# Design review: an antibody Fv against a Myxococcia acyl carrier protein

The target was an acyl carrier protein from Myxococcia: MSRAEILGRIQLMMKELFELDSVRVQPDARLVEDLELDSLDAIDLAVKVEETTGLAFDEARIRELRTVDDVIVAIEGIVSAQGLPALRSLAPAQTDR

The starting antibody Fv had these heavy and light chains: VH: QVQLLESGGGLVQPGGSLRLSCAASGFTSSFPRMSWVRQAPGKGLEWVSGIFVGLGLTYYADSVKGRFTISRDNSKNTLYLQMNSLRAEDTAVYYCARRVRDVKENKRGEYWGQGTLVTVSS VL: QSVLTQPPSASGTPGQRVTISCSGSSSFSAVDSVSWYQQLPGTAPKLLIYKNGKRASGVPDRFSGSKSGTSASLAISGLQSEDEADYYCSAFLLRDFSWVFGGGTKLTVL

Here is the predicted structure of the unmutated complex.
Amino acid sequence: MSRAEILGRIQLMMKELFELDSVRVQPDARLVEDLELDSLDAIDLAVKVEETTGLAFDEARIRELRTVDDVIVAIEGIVSAQGLPALRSLAPAQTDR
Amino acid sequence: QVQLLESGGGLVQPGGSLRLSCAASGFTSSFPRMSWVRQAPGKGLEWVSGIFVGLGLTYYADSVKGRFTISRDNSKNTLYLQMNSLRAEDTAVYYCARRVRDVKENKRGEYWGQGTLVTVSS
Amino acid sequence: QSVLTQPPSASGTPGQRVTISCSGSSSFSAVDSVSWYQQLPGTAPKLLIYKNGKRASGVPDRFSGSKSGTSASLAISGLQSEDEADYYCSAFLLRDFSWVFGGGTKLTVL
Repeated sequence: MSRAEILGRIQLMMKELFELDSVRVQPDARLVEDLELDSLDAIDLAVKVEETTGLAFDEARIRELRTVDDVIVAIEGIVSAQGLPALRSLAPAQTDR
Repeated sequence: QVQLLESGGGLVQPGGSLRLSCAASGFTSSFPRMSWVRQAPGKGLEWVSGIFVGLGLTYYADSVKGRFTISRDNSKNTLYLQMNSLRAEDTAVYYCARRVRDVKENKRGEYWGQGTLVTVSS
Repeated sequence: QSVLTQPPSASGTPGQRVTISCSGSSSFSAVDSVSWYQQLPGTAPKLLIYKNGKRASGVPDRFSGSKSGTSASLAISGLQSEDEADYYCSAFLLRDFSWVFGGGTKLTVL
């Protein structure tokens, strides 16, 4: 799975979660300073990634995220280690309650 | 229309147990994050526990860790707080709260229930 | 012992501007993203401000927030009698994965 495909999926998640235009969601964008996300938003993103892809972020990984590129790299690493059953879908987030 | 309703509070002896429920209705948000927050009589707010949807990410205040368990039944749209080994210091009104997003205004909001009173006394 | 410190009380007269402070310890980054809550007597808390200065849905413009360093402030302009309430600052501490509240400030409208 390519880096551009991962970025595209992140852009869809960010638009759904935070109403961010995809033009703002670029690899060099800083999550807090450029995209105005706080630490609660970072957790919501991690939860969304888990719901749609099956890829789990651990707590330490969440704390290390600073840029969109950090999210891309984290997903690339997990994809290499775990495979991709859940990445088959880019559907909007669903309430699972 | 949109509502959170807590129940299950009451009087219990130290060392006892209670299970609180928070029934949610009317929500259409796709990004539910839910928490329990308590307030001892005449005191301030204290976060107790939170659940982040998906793979069971749950968190607890140090004061309740190991004694309380947060859970959710998605089929009943209900959040629970199982409270074991209760102490006098657990006496409080317990609120459930849920973060929402107002898509039209692109703003964050929250809904809180009315609270349920837990009294731990011998 | 609250990670976030607020004055226990504040007061003002109708029409005035009042501010309520919230400060974290210099050894913590607890104030990097601050929320503010209003609690009217006998009711559940209501979110007013999130991300330091963004107003929650339905909150009037006379409520504003700001942050500088490890300190934050809630300002209420055009003070009204219905603003008499307890006010709490709040933050999420990512290191501890915990949501914390300040001790609260009782605002009296004279």

The site combined an acidic stretch of the target (E36, D38, D41, D44) with hydrophobic L40 and I43, and extended to E59 and R63. Heavy-chain arginines and light-chain lysines met the acids, while phenylalanines from both chains lay against the hydrophobic residues. Numbering is sequential along each chain. Every structure and binding effect described here was computed rather than measured.

## Heavy-chain L55H

Heavy-chain L55, in CDR-H2, only grazed target E50 and A56. Judged against the starting design, the L55H mutant's predicted hold was neither firmer nor looser. The histidine brushed target E51 and the pose shifted. Heavy-chain R33 gained salt bridges to target D41 and D44 while CDR-H3 lost contacts, a trade that may have evened out. The change was not kept.

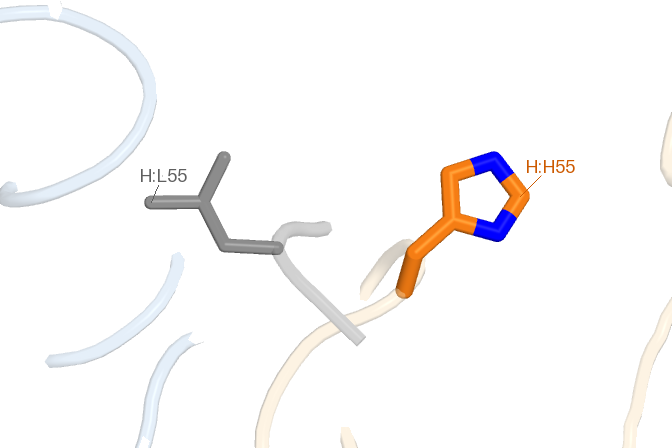
Heavy-chain L55H, with the old side chain gray and the new one orange; target residues, blue in these close-ups, are too distant to appear. Each close-up shows one of several predicted models, with close polar atoms joined by dashes; the discussion ignores those that don't recur across predictions.

## Heavy-chain R99V

Heavy-chain R99, in CDR-H3, formed salt bridges with target D41 and D44. According to the structural model, R99V left binding essentially unaffected. Valine made no steady contact, but in a shifted pose heavy-chain R33 bridged to target D44, perhaps standing in for the missing arginine. The starting design remained the running best.

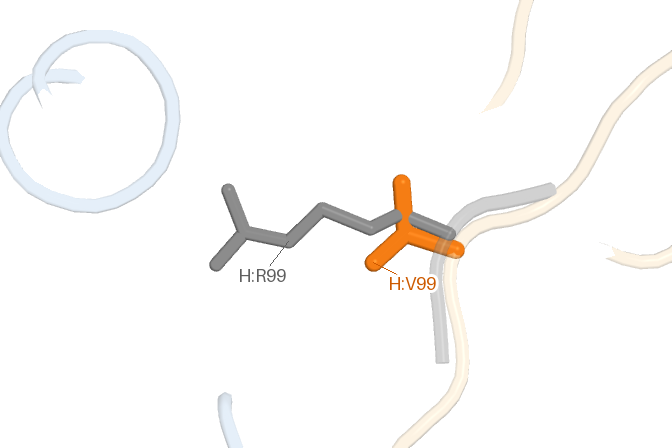
Heavy-chain R99V, with no target residue near enough to draw.

## Heavy-chain K104P and E105G

Neither heavy-chain K104 nor E105, both in CDR-H3, touched the target steadily. The binder with K104P and E105G was predicted to bind more avidly than the running best, and both changes were carried forward. The proline made no steady contact, the glycine grazed target E19, and light-chain D32 came against target S39. A better loop shape, or removal of an acid near target E19, could explain the gain, but neither change was tested alone.

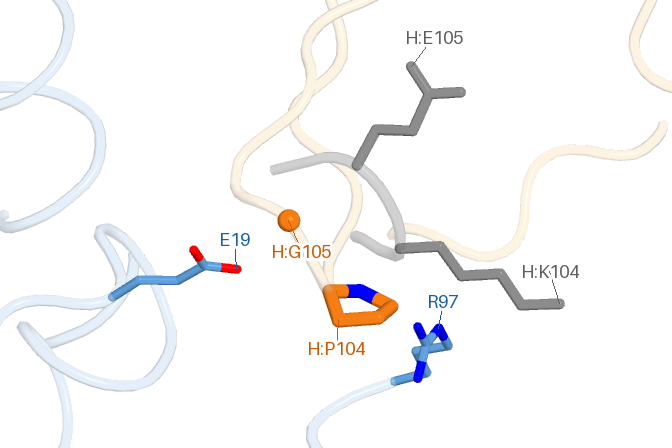
Heavy-chain K104P and E105G, shown with target E19 and R97.

## Heavy-chain F31Y and P104E

Heavy-chain F31, in CDR-H1, rested against target V47, while heavy-chain P104 had no steady partner. Against the running best, the F31Y and P104E mutant's predicted hold was looser. Neither new residue engaged the target, and the pose shifted, breaking the hydrogen bond from heavy-chain Y59 to target E59. Lost hydrophobic contact, a freer loop or both may have been responsible.

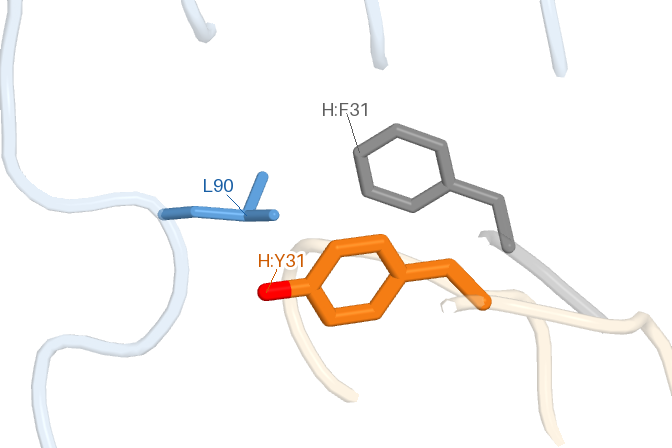
Heavy-chain F31Y, shown with target L90.

## Heavy-chain F31H and P104R

This mutant replaced the same pair, heavy-chain F31 beside target V47 and the noncontacting P104, with histidine and arginine. In the model, the changes decreased binding. Again the pose moved and neither replacement found a steady partner. Heavy-chain R99 gained a salt bridge to target D41, but light-chain F97 lost target I62. Added positive charge was evidently not enough, even against an acidic site.

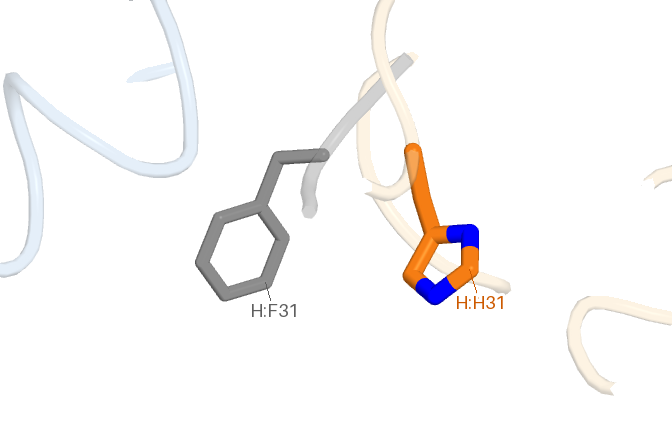
Heavy-chain F31H, with no target residue within drawing range.

## Heavy-chain L57M and light-chain F97L

Heavy-chain L57, in CDR-H2, leaned on target E59, and light-chain F97, in CDR-L3, covered target I43, E59, I62 and R63. The binder with L57M and F97L was expected to bind less avidly than the running best. It could not be placed reliably on the target. Losing so well connected a ring was a plausible cause, though the methionine could also have contributed.

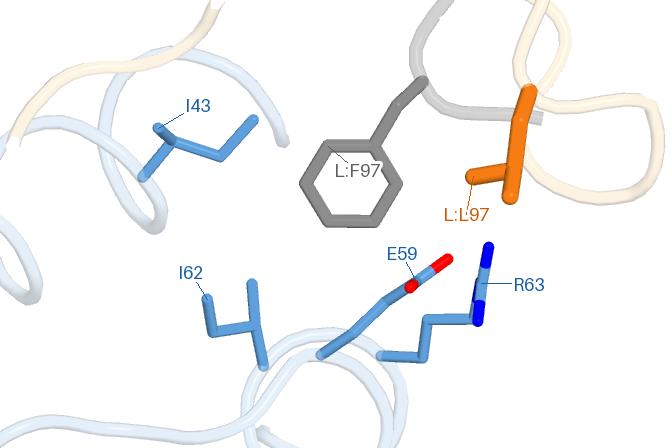
Light-chain F97L, overlaid on the earlier pose with target I43, E59, I62 and R63.

## Heavy-chain F31Y and P104K

Here tyrosine replaced heavy-chain F31, the partner of target V47, and lysine returned in place of the noncontacting heavy-chain P104. The mutant's computed hold was looser than that of the running best. Neither residue made steady contact, and light-chain F97 again lost target I62. As in the related pairs, the cost could not be divided between the positions.

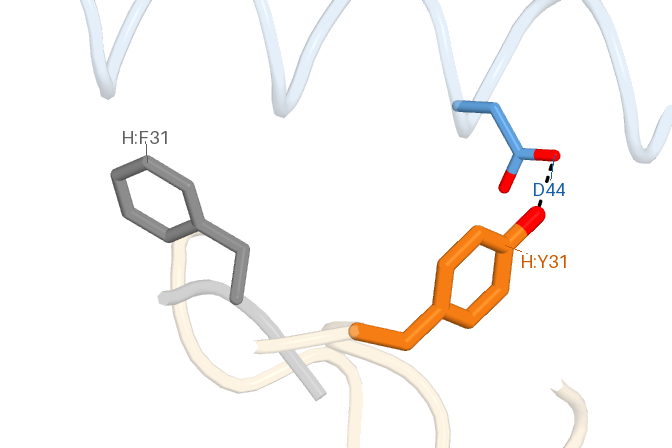
Heavy-chain F31Y, shown with target D44.

## Heavy-chain G54R

Heavy-chain G54, in CDR-H2, lightly touched target E50. According to the model, G54R decreased binding, and no dependable pose emerged. Arginine might in principle have paired with the glutamate, but the loop may have lacked room for it or needed glycine's backbone freedom.

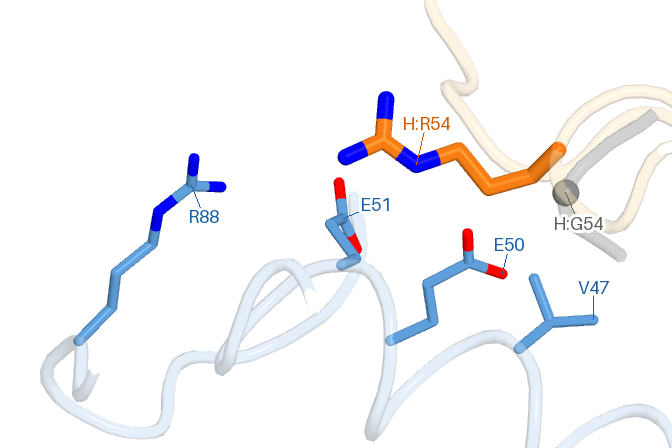
Heavy-chain G54R, shown with target V47, E50, E51 and R88.

## Heavy-chain G54L

Leucine was tried at the same heavy-chain glycine, at the edge of target E50. The G54L binder was predicted to bind far less avidly than the running best. Its placement was also uncertain. With both a charged and a hydrophobic replacement faring poorly, size or backbone geometry seemed a likelier constraint than polarity.

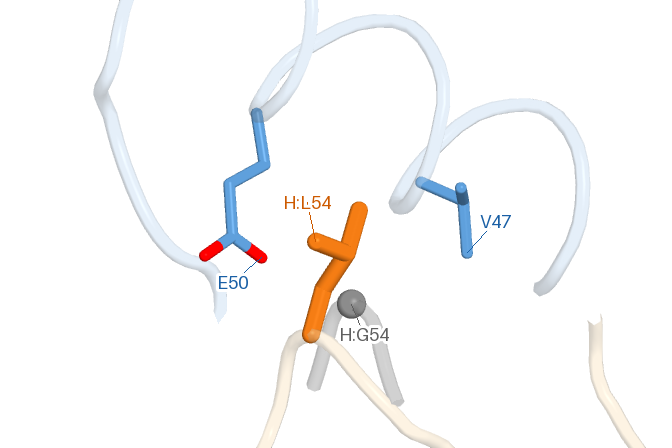
Heavy-chain G54L, overlaid on the earlier pose with target V47 and E50.

## Heavy-chain P104N

Heavy-chain P104, which had no steady target contact, was changed by itself to asparagine. Judged against the running best, the mutant's predicted hold was far looser, with no convincing pose. Direct contacts did not explain this. Proline restricts the backbone and may have kept CDR-H3 in a useful shape, which would also fit the losses in the paired mutants that removed it.

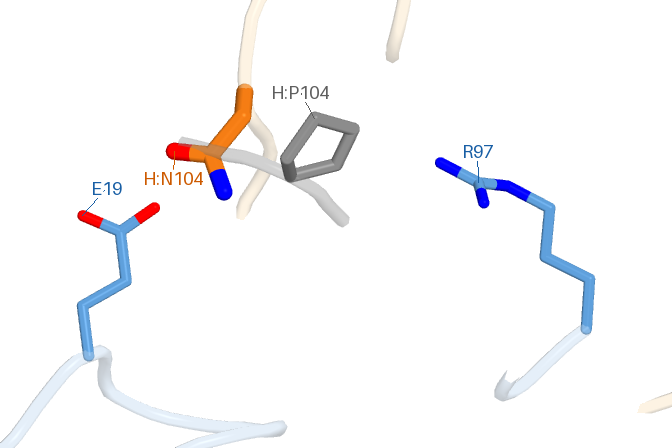
Heavy-chain P104N, overlaid on the earlier pose with target E19 and R97.

## Heavy-chain L57F

Heavy-chain L57 lay against target E59. In the structural model, L57F increased binding, and this mutant became the running best. The phenylalanine kept that contact and extended to target D58, while heavy-chain R108 gained contact with target L40. The broader ring probably covered more surface, since even acidic residues offer backbone and side-chain carbons to lie against.

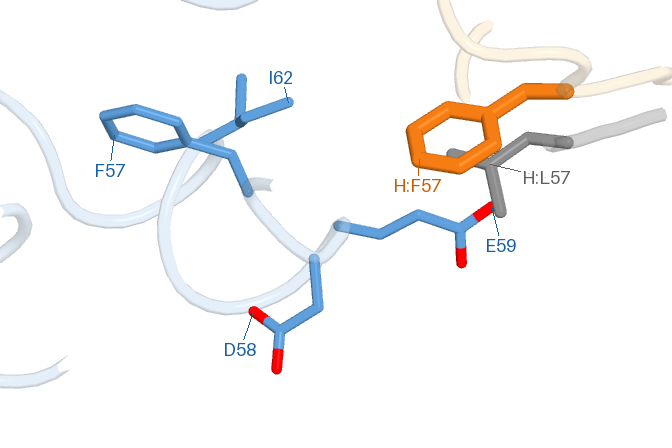
Heavy-chain L57F, shown with target F57, D58, E59 and I62.

## Heavy-chain S30R and light-chain A30P

Heavy-chain S30, in CDR-H1, skimmed target E51, and light-chain A30, in CDR-L1, had no steady contact. The binder with S30R and A30P was expected to bind far less avidly than the running best. Neither new residue engaged the target. The light chain gained backbone hydrogen bonds with target S39, but heavy-chain F31 lost target V47, and heavy-chain R108 lost target D38 and L40. These losses apparently outweighed the gains.

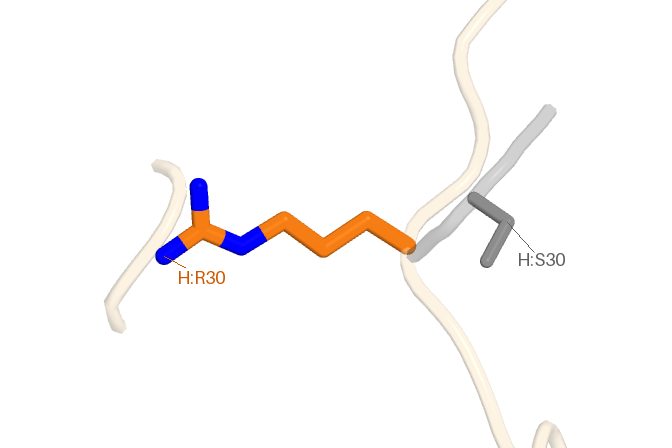
Heavy-chain S30R from the paired mutant, with no target residue close enough to show.

## Heavy-chain S30R

Heavy-chain S30, marginally touching target E51, was next changed alone. The S30R mutant's predicted hold was about as firm as that of the running best, and it was not adopted. The arginine sat near the like-charged target K48 and formed no salt bridge. Its neutrality suggested that the preceding loss came from light-chain A30P, perhaps by distorting CDR-L1, or from the combination.

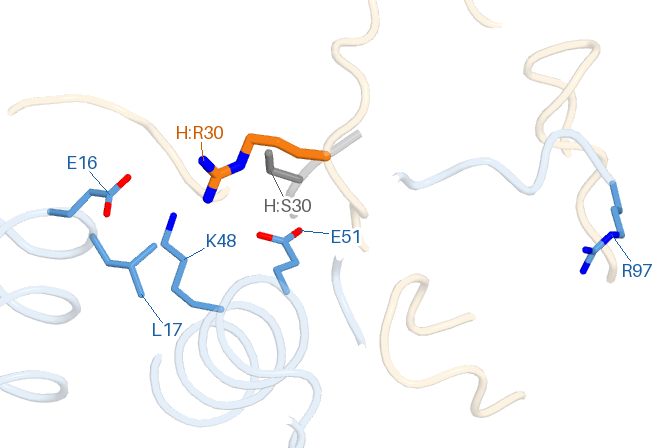
Heavy-chain S30R, shown with target E16, L17, K48, E51 and R97.

## Heavy-chain R99Y

In the running best, heavy-chain R99 no longer had its original salt bridges or any other steady contact. According to the model, R99Y increased binding, and it was carried forward. The tyrosine hydrogen-bonded to target D44. Its rigid ring probably positioned a donor more reliably than the flexible arginine had. Valine, neutral here in the starting design, had no side-chain donor to offer.

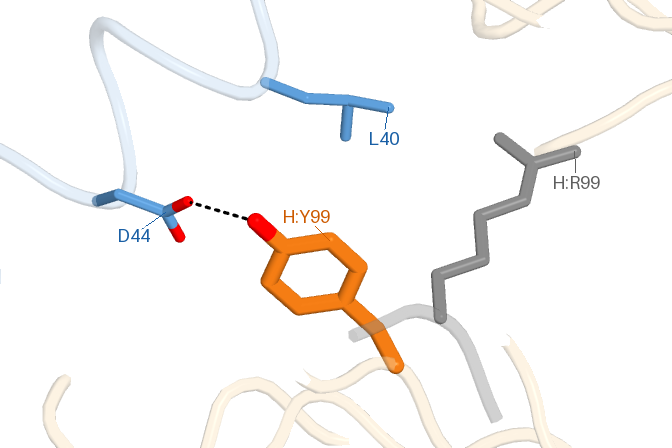
Heavy-chain R99Y, shown with target L40 and D44.

## Light-chain S29G and W99F

Light-chain S29, in CDR-L1, had no steady partner, while light-chain W99, in CDR-L3, lay against target L40. The binder with S29G and W99F was predicted to bind about as avidly as the running best. Glycine stayed out of contact and phenylalanine still met target L40, so the smaller ring seemed sufficient. Neither change was kept.

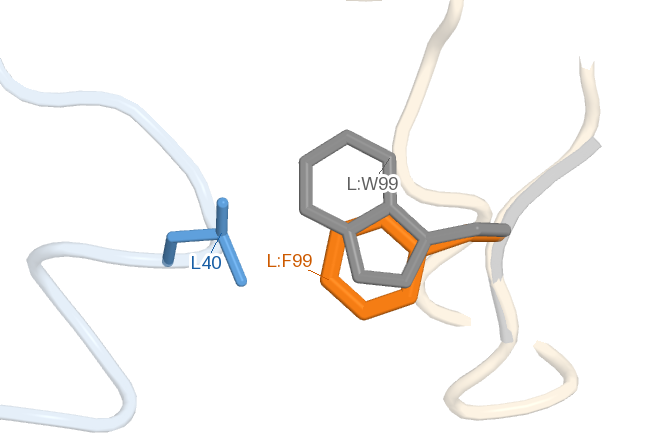
Light-chain W99F, shown with target L40.

## The final design

The best design carried heavy-chain L57F, R99Y, K104P and E105G. It was predicted to bind far better than the start, with moderate confidence in its modelled interface.

Its sequences were: VH: QVQLLESGGGLVQPGGSLRLSCAASGFTSSFPRMSWVRQAPGKGLEWVSGIFVGLGFTYYADSVKGRFTISRDNSKNTLYLQMNSLRAEDTAVYYCARYVRDVPGNKRGEYWGQGTLVTVSS VL: QSVLTQPPSASGTPGQRVTISCSGSSSFSAVDSVSWYQQLPGTAPKLLIYKNGKRASGVPDRFSGSKSGTSASLAISGLQSEDEADYYCSAFLLRDFSWVFGGGTKLTVL

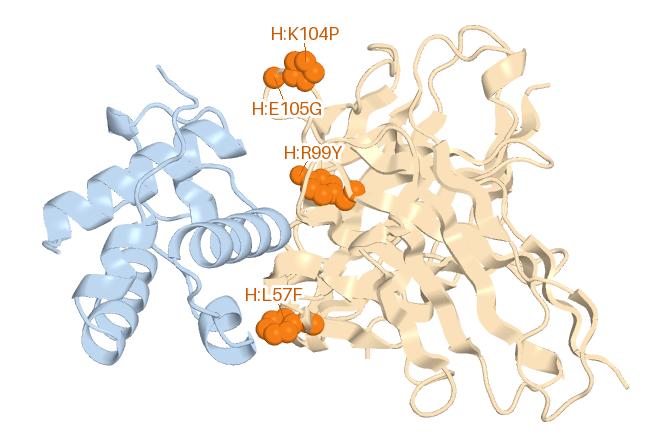
The final complex, with the target pale blue, the binder pale orange and side chains that differ from the start as orange spheres.

## What this target wants from a binder

The predictions favored aromatic cover for the target's hydrophobic surface. Light-chain F92, F97 and W99 and heavy-chain F52 covered target L40 and I43 between them, and heavy-chain F31 met target V47. Phenylalanine outperformed leucine at heavy-chain 57, beside target D58, E59 and I62.

They also favored well-placed cations and hydrogen-bond donors at the acids. Heavy-chain R33, R101 and R108 and light-chain K51 served target D38, D41 and D44, although none was changed to test its contribution. Tyrosines at heavy-chain 99 and 59 bonded to target D44 and E59, respectively.

Finally, the predictions favored keeping heavy-chain G54 and P104, probably for fit and loop shape. They argued against bulk at heavy-chain 54 and against adding positive charge without a reachable partner. Replacing heavy-chain F31 or light-chain F97, or putting proline at light-chain 30, also looked risky, though that evidence came only from paired changes.